User: A histidine sits in a loop between helices of my target, an XRE family transcriptional regulator from Bacillota. How does this 74-residue minibinder engage the site around it?

Target: MKRYYNTKGSAERIRQLRKRSHVTQSMLAEQANISVDTVKRLERGNEGSVNVLLAIADVYDVSLDYLVGCEDAAR

Starting binder: SIKLNPEQEKVLQEGLELFAKSSDDDEEKFREIVKLARKHGFPNTIISEILYRVGKAAGVSPREINRLNFEVLA

Predicted starting complex, target first:
Amino acid sequence: MKRYYNTKGSAERIRQLRKRSHVTQSMLAEQANISVDTVKRLERGNEGSVNVLLAIADVYDVSLDYLVGCEDAAR
Amino acid sequence: SIKLNPEQEKVLQEGLELFAKSSDDDEEKFREIVKLARKHGFPNTIISEILYRVGKAAGVSPREINRLNFEVLA
Repeated sequence: MKRYYNTKGSAERIRQLRKRSHVTQSMLAEQANISVDTVKRLERGNEGSVNVLLAIADVYDVSLDYLVGCEDAAR
Repeated sequence: SIKLNPEQEKVLQEGLELFAKSSDDDEEKFREIVKLARKHGFPNTIISEILYRVGKAAGVSPREINRLNFEVLA
């Protein structure tokens, strides 16, 4: 199976992780040390850089594959 | 970050003092803070902000804080 960056799937996973942790977009931005605009763009289905995705994946202890929509379960 | 009102700031200070004084593990301390915050009727986003600030001040990583938050706010 060929893996690809599923931006819509990624957006939904980021939103669900954030909702599960009970944080606002501004709080996630602070925790991952990225701009709130970056979080908003990601949750709208826009593409994020590798370093941004790694920062979010680290905050939630999930694999990069999961965060980009490739894996079915967090970690 | 979220701006806290005076009542929420008081609970934050009590959480900071708890981490400074208690030998309980971090999960137990988080649960005590959640119990106190819920008595005040704080929404979960405020509780999560308080827990993040307390954990960060105590040197707990964002990853571990989020793991604990998933546990205690479930």

Expert: All structures and binding effects here are inferred by computation, not measured. That histidine is the target's His22, and the binder's Asn44, Ser48 and Leu73 gather around it. From binder helix 3, Ser48 also hydrogen-bonds to the backbone of target Ser21, while Glu49 and Tyr52 rest against target Met27 and Gln31, respectively.

From binder helix 4, Arg63 forms salt bridges with target Asp58 and Asp61, Asn66 meets target Gln31 and Tyr60, and Phe70 covers target Arg20, Ser21 and Tyr60. The binder's first two residues reach target Glu30 and Met27. Each design is compared with its parent, the best binder so far.

User: Is it correct to say that I2E/Y52F outperforms the starting binder?

Expert: No, predicted binding is on par, so the parent stays. In the N-terminal loop, Glu2 keeps the contact with target Met27 and adds a hydrogen bond to target Thr24. Phe52 lies against target Glu30 as well as Gln31. Elsewhere, binder Ser48 gains a hydrogen bond to the target's His22 backbone, while binder Phe70 loses touch with target Tyr60. Gains and losses may cancel.

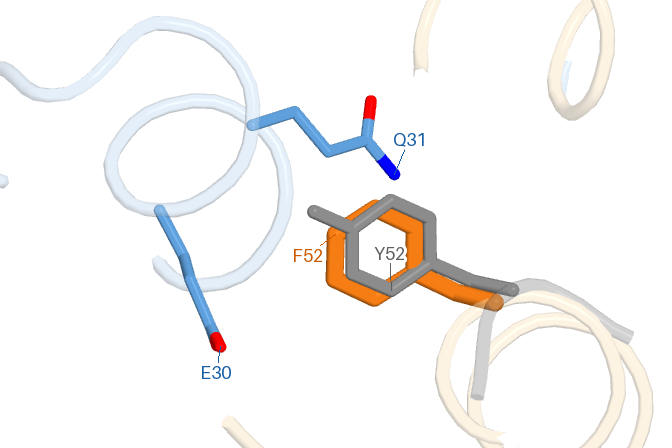
Y52F beside target Glu30 and Gln31, with the old side chain gray, the new one orange and target residues blue. The close-ups each come from a single predicted structure, whose polar contacts are dashed; only those that persist from model to model count as bonds in the text.

User: Does P62T/N66F improve or worsen binding?

Expert: It worsens predicted binding greatly. In the parent's helix 4, Pro62 only grazes target Gln31 and Val59, whereas Asn66 hydrogen-bonds to Gln31 and leans on target Tyr60. The variant cannot be placed reliably. Phenylalanine cannot make that hydrogen bond and may be too bulky, though either mutation could be responsible.

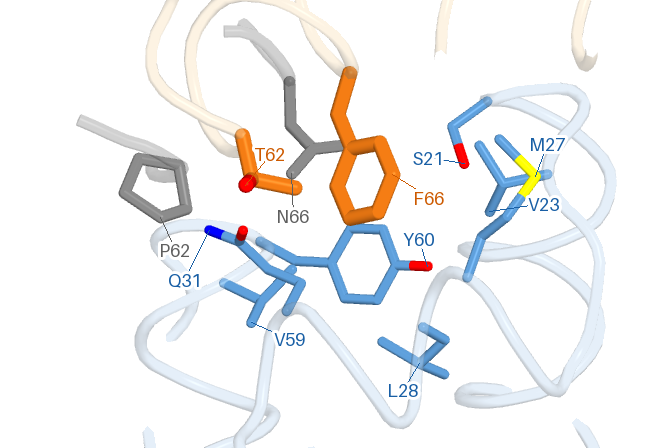
P62T/N66F with target residues including Gln31, Val59 and Tyr60.

User: Would S48N/N69V tighten or loosen the grip on the target?

Expert: Loosen it considerably, according to the prediction, which gives no dependable bound arrangement. Ser48 holds the target's Ser21 backbone and His22, while Asn69, in helix 4, has no steady partner. Disturbing the serine looks the likelier cause, but this pair alone cannot show that.

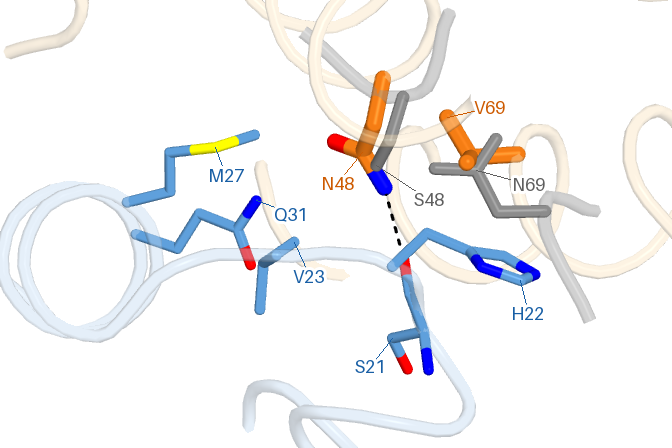
S48N/N69V near target Ser21, His22 and Val23.

User: How does R67K/E71K look for binding?

Expert: Promising: predicted binding improves, and this becomes the parent. Neither helix 4 position had a steady contact before. Lys67 now lies against target Asp61 and forms a salt bridge with it, while Lys71 stays free. Binder Leu73 also gains a backbone hydrogen bond to target His22. More positive charge plausibly suits this acidic patch, although the two mutations' contributions cannot be separated.

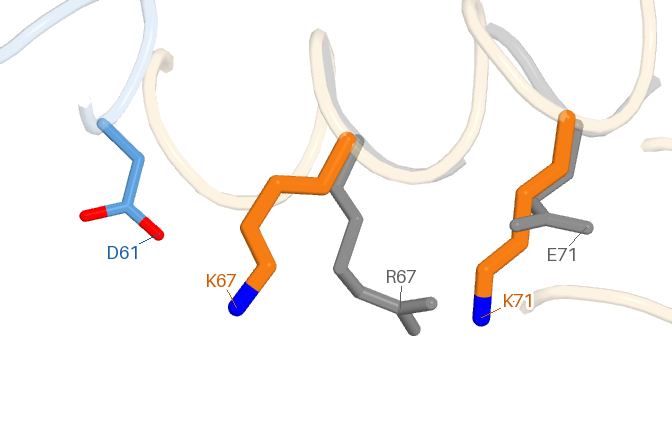
R67K/E71K with target Asp61.

User: Is it correct that R63K outperforms this new parent?

Expert: No, it is predicted to underperform. The parent's Arg63 touches target Asp61 and forms a salt bridge with it, and lysine does both too, so the contacts don't explain the drop. Arginine's broad, flat charged group may simply pair better with the carboxylate.

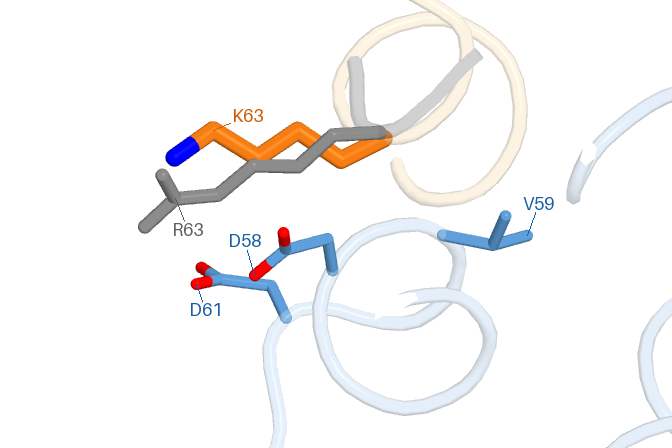
R63K beside target Asp58, Val59 and Asp61.

User: Can you tell me whether R63H improves or worsens binding?

Expert: It worsens it sharply in the prediction, leaving the binder's placement uncertain. Histidine is shorter than arginine and mostly uncharged at neutral pH, so it probably cannot sustain the salt bridge to target Asp61.

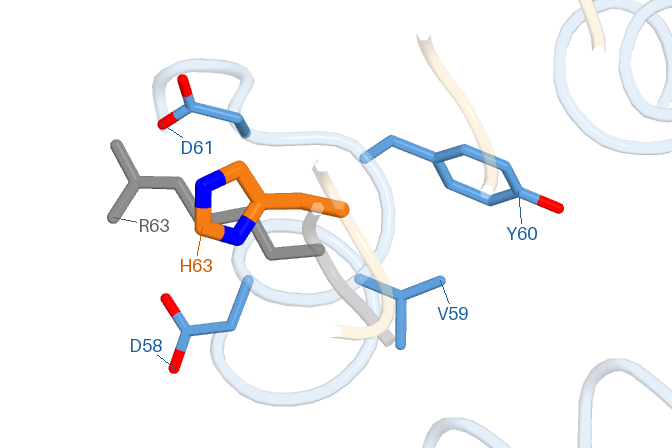
R63H with target Asp58, Val59, Tyr60 and Asp61.

User: Would S1D/L73A tighten or loosen the grip?

Expert: The expected grip is far looser, with no trustworthy model of the complex. Both mutations lie in terminal loops. Ser1 makes a backbone hydrogen bond to target Glu30, which an aspartate might repel. Leu73 rests on target His22 and hydrogen-bonds to it through the backbone, and alanine offers much less packing surface. Either change could matter.

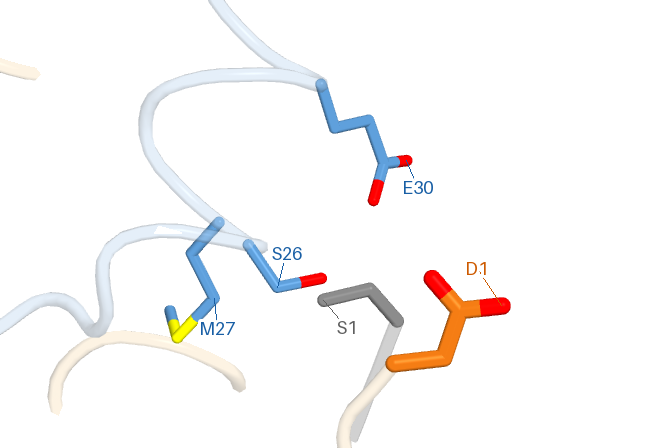
S1D overlaid on the parent's pose, near target Ser26, Met27 and Glu30.

User: How does R63Y look for binding?

Expert: Very poor; computed binding deteriorates steeply, and no clear binding mode emerges. Tyrosine is long and can donate a hydrogen bond, but it lacks the positive charge that target Asp61 appears to favor here.

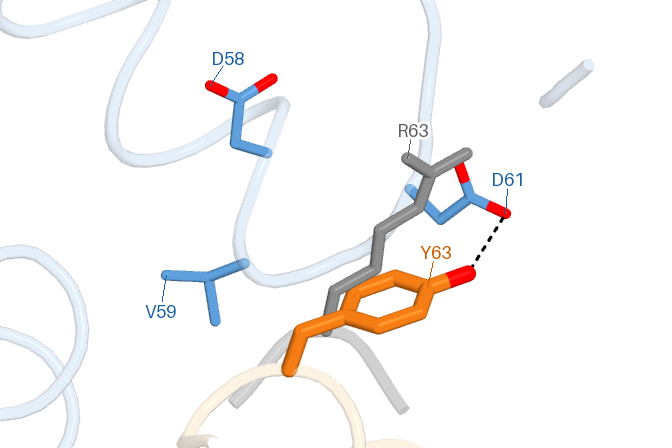
R63Y next to target Asp58, Val59 and Asp61.

User: Is it fair to say S1W/N66D beats the parent?

Expert: No, it is predicted to fall far short, and its contacts cannot be assigned. Tryptophan adds bulk where Ser1 meets target Glu30. Aspartate keeps the shape of Asn66, which sits by target Gln31 and Tyr60, but loses its hydrogen-bond donor and brings negative charge toward an acidic surface. Both are plausible liabilities.

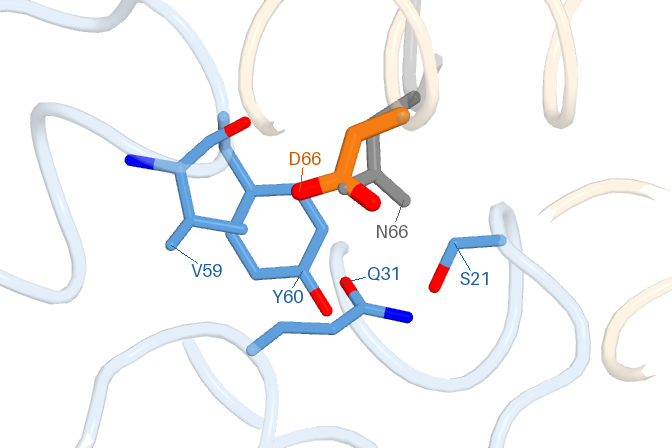
N66D overlaid on the parent's pose, with target Ser21, Gln31, Val59 and Tyr60.

User: Does R63L/L73I improve or worsen binding?

Expert: It worsens modelled binding severely, with no settled position on the target. Leucine cannot replace Arg63's salt bridge to target Asp61, which fits the earlier losses at that position. Isoleucine branches closer to the backbone than Leu73 and may also fit target His22 less well.

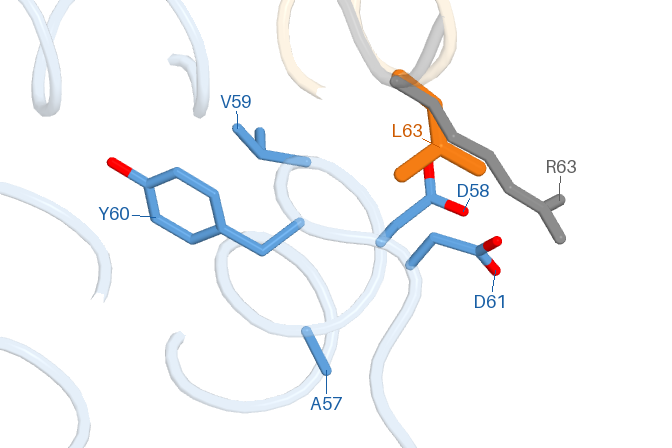
R63L overlaid on the parent's pose, beside target Ala57 through Asp61.

User: Would T45S tighten or loosen the grip?

Expert: Loosen it, and by a lot in the prediction, which no longer places the binder with confidence. Thr45, in helix 3, only brushes target His22 and Met27, so its contacts hardly explain this. The lost methyl group may support local packing.

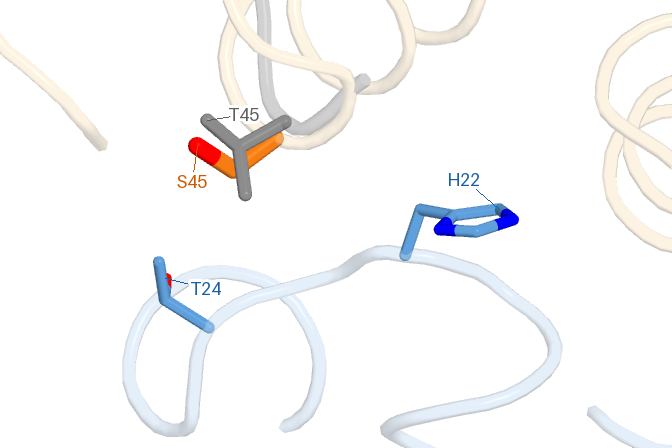
T45S near target His22 and Thr24.

User: How does N44D/S48E look?

Expert: Poor; predicted binding falls a long way, and the bound geometry is unresolved. Both original residues touch target His22, and Ser48 hydrogen-bonds to the target's Ser21 backbone. Two carboxylates a helical turn apart may repel each other and be costly to bury, and glutamate may also be too long.

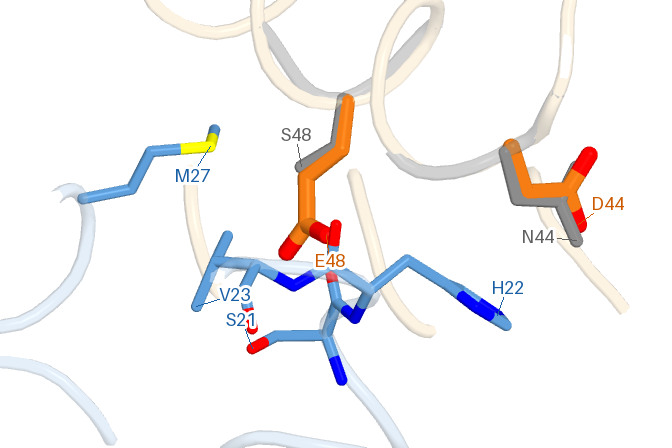
N44D/S48E overlaid on the parent's pose, with target Ser21, His22, Val23 and Met27.

User: Is it correct to say that A74P outperforms the parent?

Expert: Yes, by a large predicted margin, and it is carried forward. Ala74, the binder's last residue, has no steady target contact, and proline only skims target His22. So light a touch doesn't explain the gain. Proline restricts the backbone and might steady the tail, including neighboring Leu73.

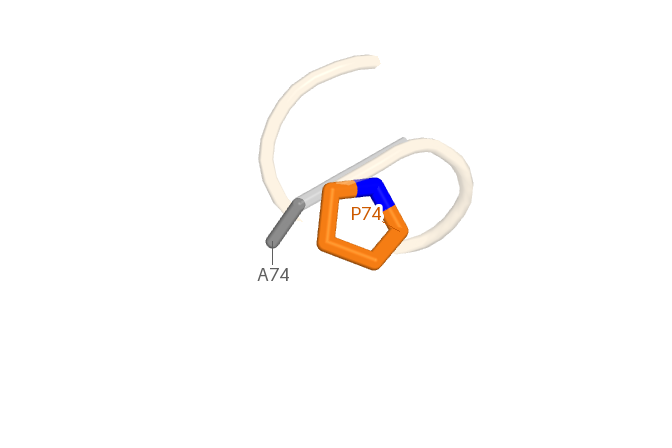
A74P, with no target residue close enough to be drawn.

User: Can you tell me whether Y52L/K67Y improves or worsens binding?

Expert: It worsens expected binding greatly, and no reliable complex is found. Leucine removes the ring lying against target Gln31, while tyrosine gives up Lys67's salt bridge to target Asp61. Either loss, or both, could account for it.

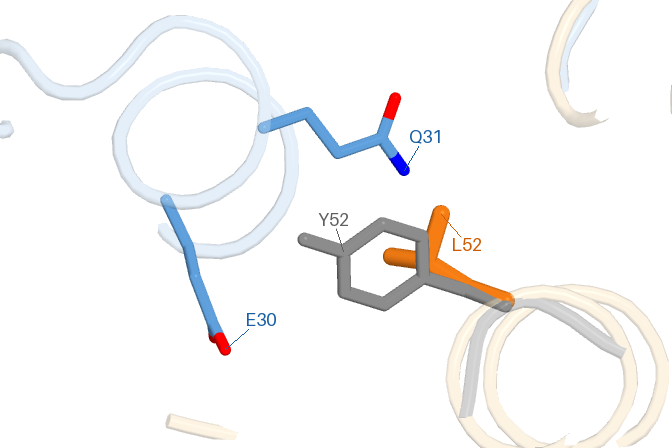
Y52L overlaid on the parent's pose, by target Glu30 and Gln31.

User: Would I2L/D24L tighten or loosen the grip?

Expert: Tighten it, the prediction says, so both loop mutations join the parent. Leu2 rests on target Met27 as isoleucine did, and binder position 24 has no steady target contact before or after. Binder Asn69 gains a hydrogen bond to the target's Ser21 backbone. Leucine may fit the methionine better, but neither mutation can be credited alone.

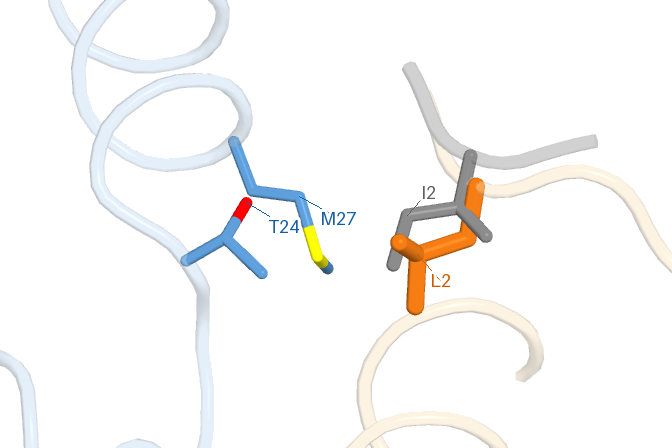
I2L beside target Thr24 and Met27.

User: How does S48N look by itself?

Expert: Very poor; computed binding drops heavily, with no convincing docked arrangement. Serine's small hydroxyl reaches the target's Ser21 backbone while tucked against His22. Asparagine can hydrogen-bond too, but probably needs more room. This mutation could be enough to explain the S48N/N69V result.

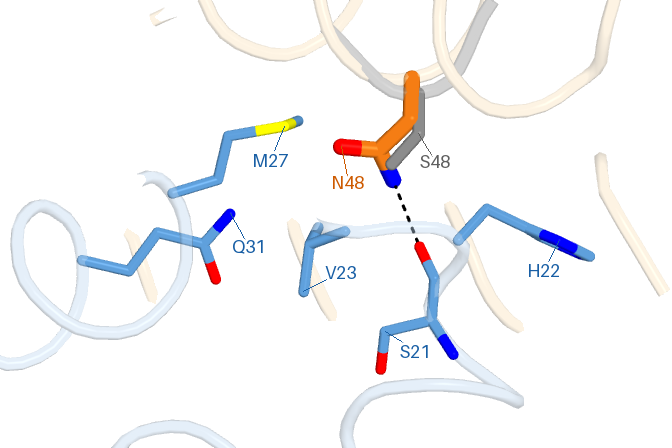
S48N among target Ser21, His22, Val23, Met27 and Gln31.

User: Is it correct that P62N outperforms the parent?

Expert: No, it is predicted to underperform badly. Where proline only grazed target Gln31 and Val59, asparagine hydrogen-bonds to the Gln31 backbone. Binder Arg63 adds a bond to the target's Asp58 backbone, while binder Asn69 loses its bond to target Ser21. These contacts don't explain so large a drop. Proline may set the start of helix 4 in a useful shape.

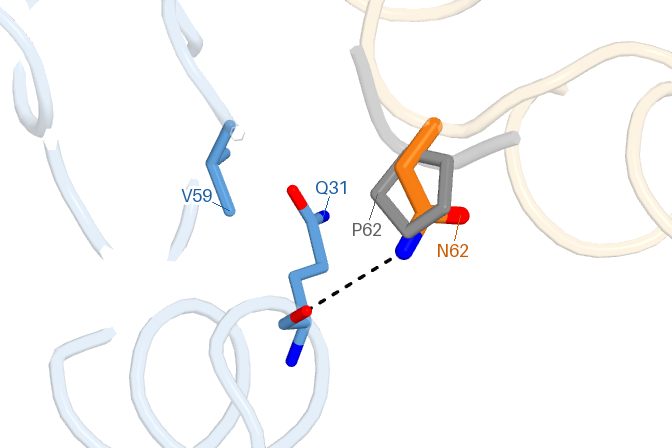
P62N with target Gln31 and Val59.

User: Does N69V alone improve or worsen binding?

Expert: It improves predicted binding and is kept. Asn69's hydrogen bond to the target's Ser21 backbone gives way to valine packing against the same residue. A compact nonpolar group may be cheaper to bury here than an amide. Any such benefit was apparently masked when it was paired with S48N.

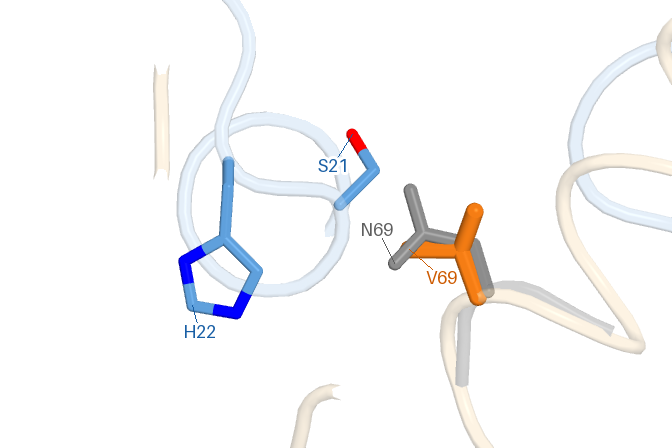
N69V near target Ser21 and His22.

User: Would S48I/V69L tighten or loosen the grip?

Expert: Loosen it drastically in the model, leaving the interface undefined. Isoleucine removes the hydroxyl that bonds to the target's Ser21 backbone and adds bulk by target His22. Leucine enlarges another side chain facing Ser21. Crowding is plausible, though leucine's share is unknown.

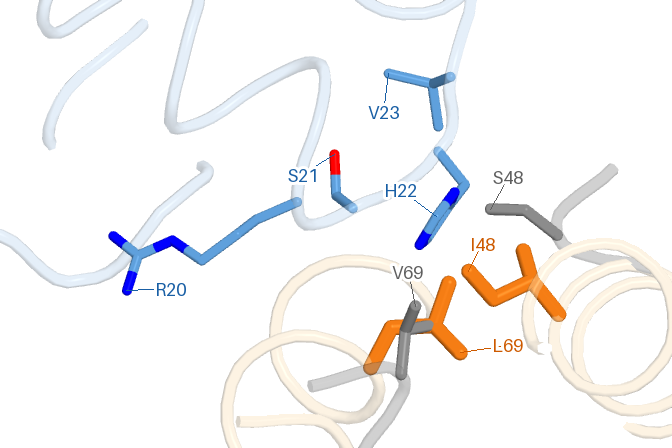
S48I/V69L with target Arg20, Ser21, His22 and Val23.

User: Which design comes out best overall?

Expert: The one carrying I2L/D24L/R67K/N69V/E71K/A74P: SLKLNPEQEKVLQEGLELFAKSSLDDEEKFREIVKLARKHGFPNTIISEILYRVGKAAGVSPREINKLVFKVLP

It is predicted to bind far better than the start, with a confidently modelled interface. That interface also includes a salt bridge from binder Lys56 to target Glu30 and a hydrogen bond from binder Asn66 to the target's Val59 backbone.

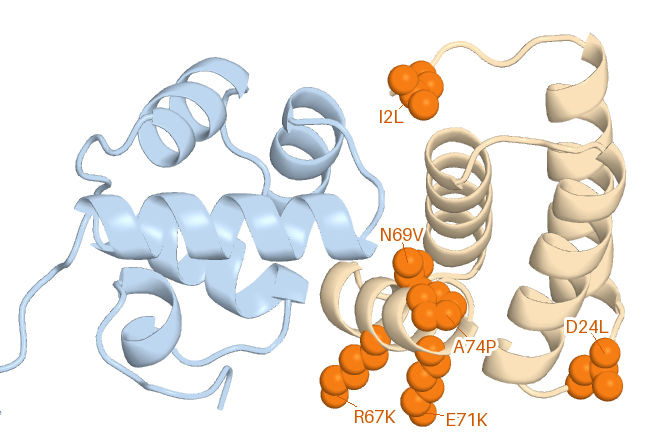
The final complex, with the target pale blue, the binder pale orange and side chains that differ from the start as orange spheres.

User: What does this target want from a binder?

Expert: Around the target's Ser21 and His22, the predictions favor a close fit: a small hydrogen-bonding serine at binder position 48, threonine at 45, compact valine at 69 and proline at 74. Binder Asn44, Phe70 and Leu73 complete that surface, although their individual importance is not isolated.

At the target's Asp58 and Asp61, they favor positive charge, specifically arginine at binder position 63, with lysines at 67 and 71 beneficial as a pair. Near target Gln31, the favored binder keeps Pro62, the neutral amide of Asn66 and an aromatic ring at 52, while its Leu2 covers target Met27.

They argue against enlarging binder Ser48, replacing Arg63 even with lysine and, less certainly, adding acidic side chains at 44 or 66. They also caution against treating light contacts as free to change: replacing binder Thr45 or Pro62 carries a large predicted cost, at 62 even with a new hydrogen bond.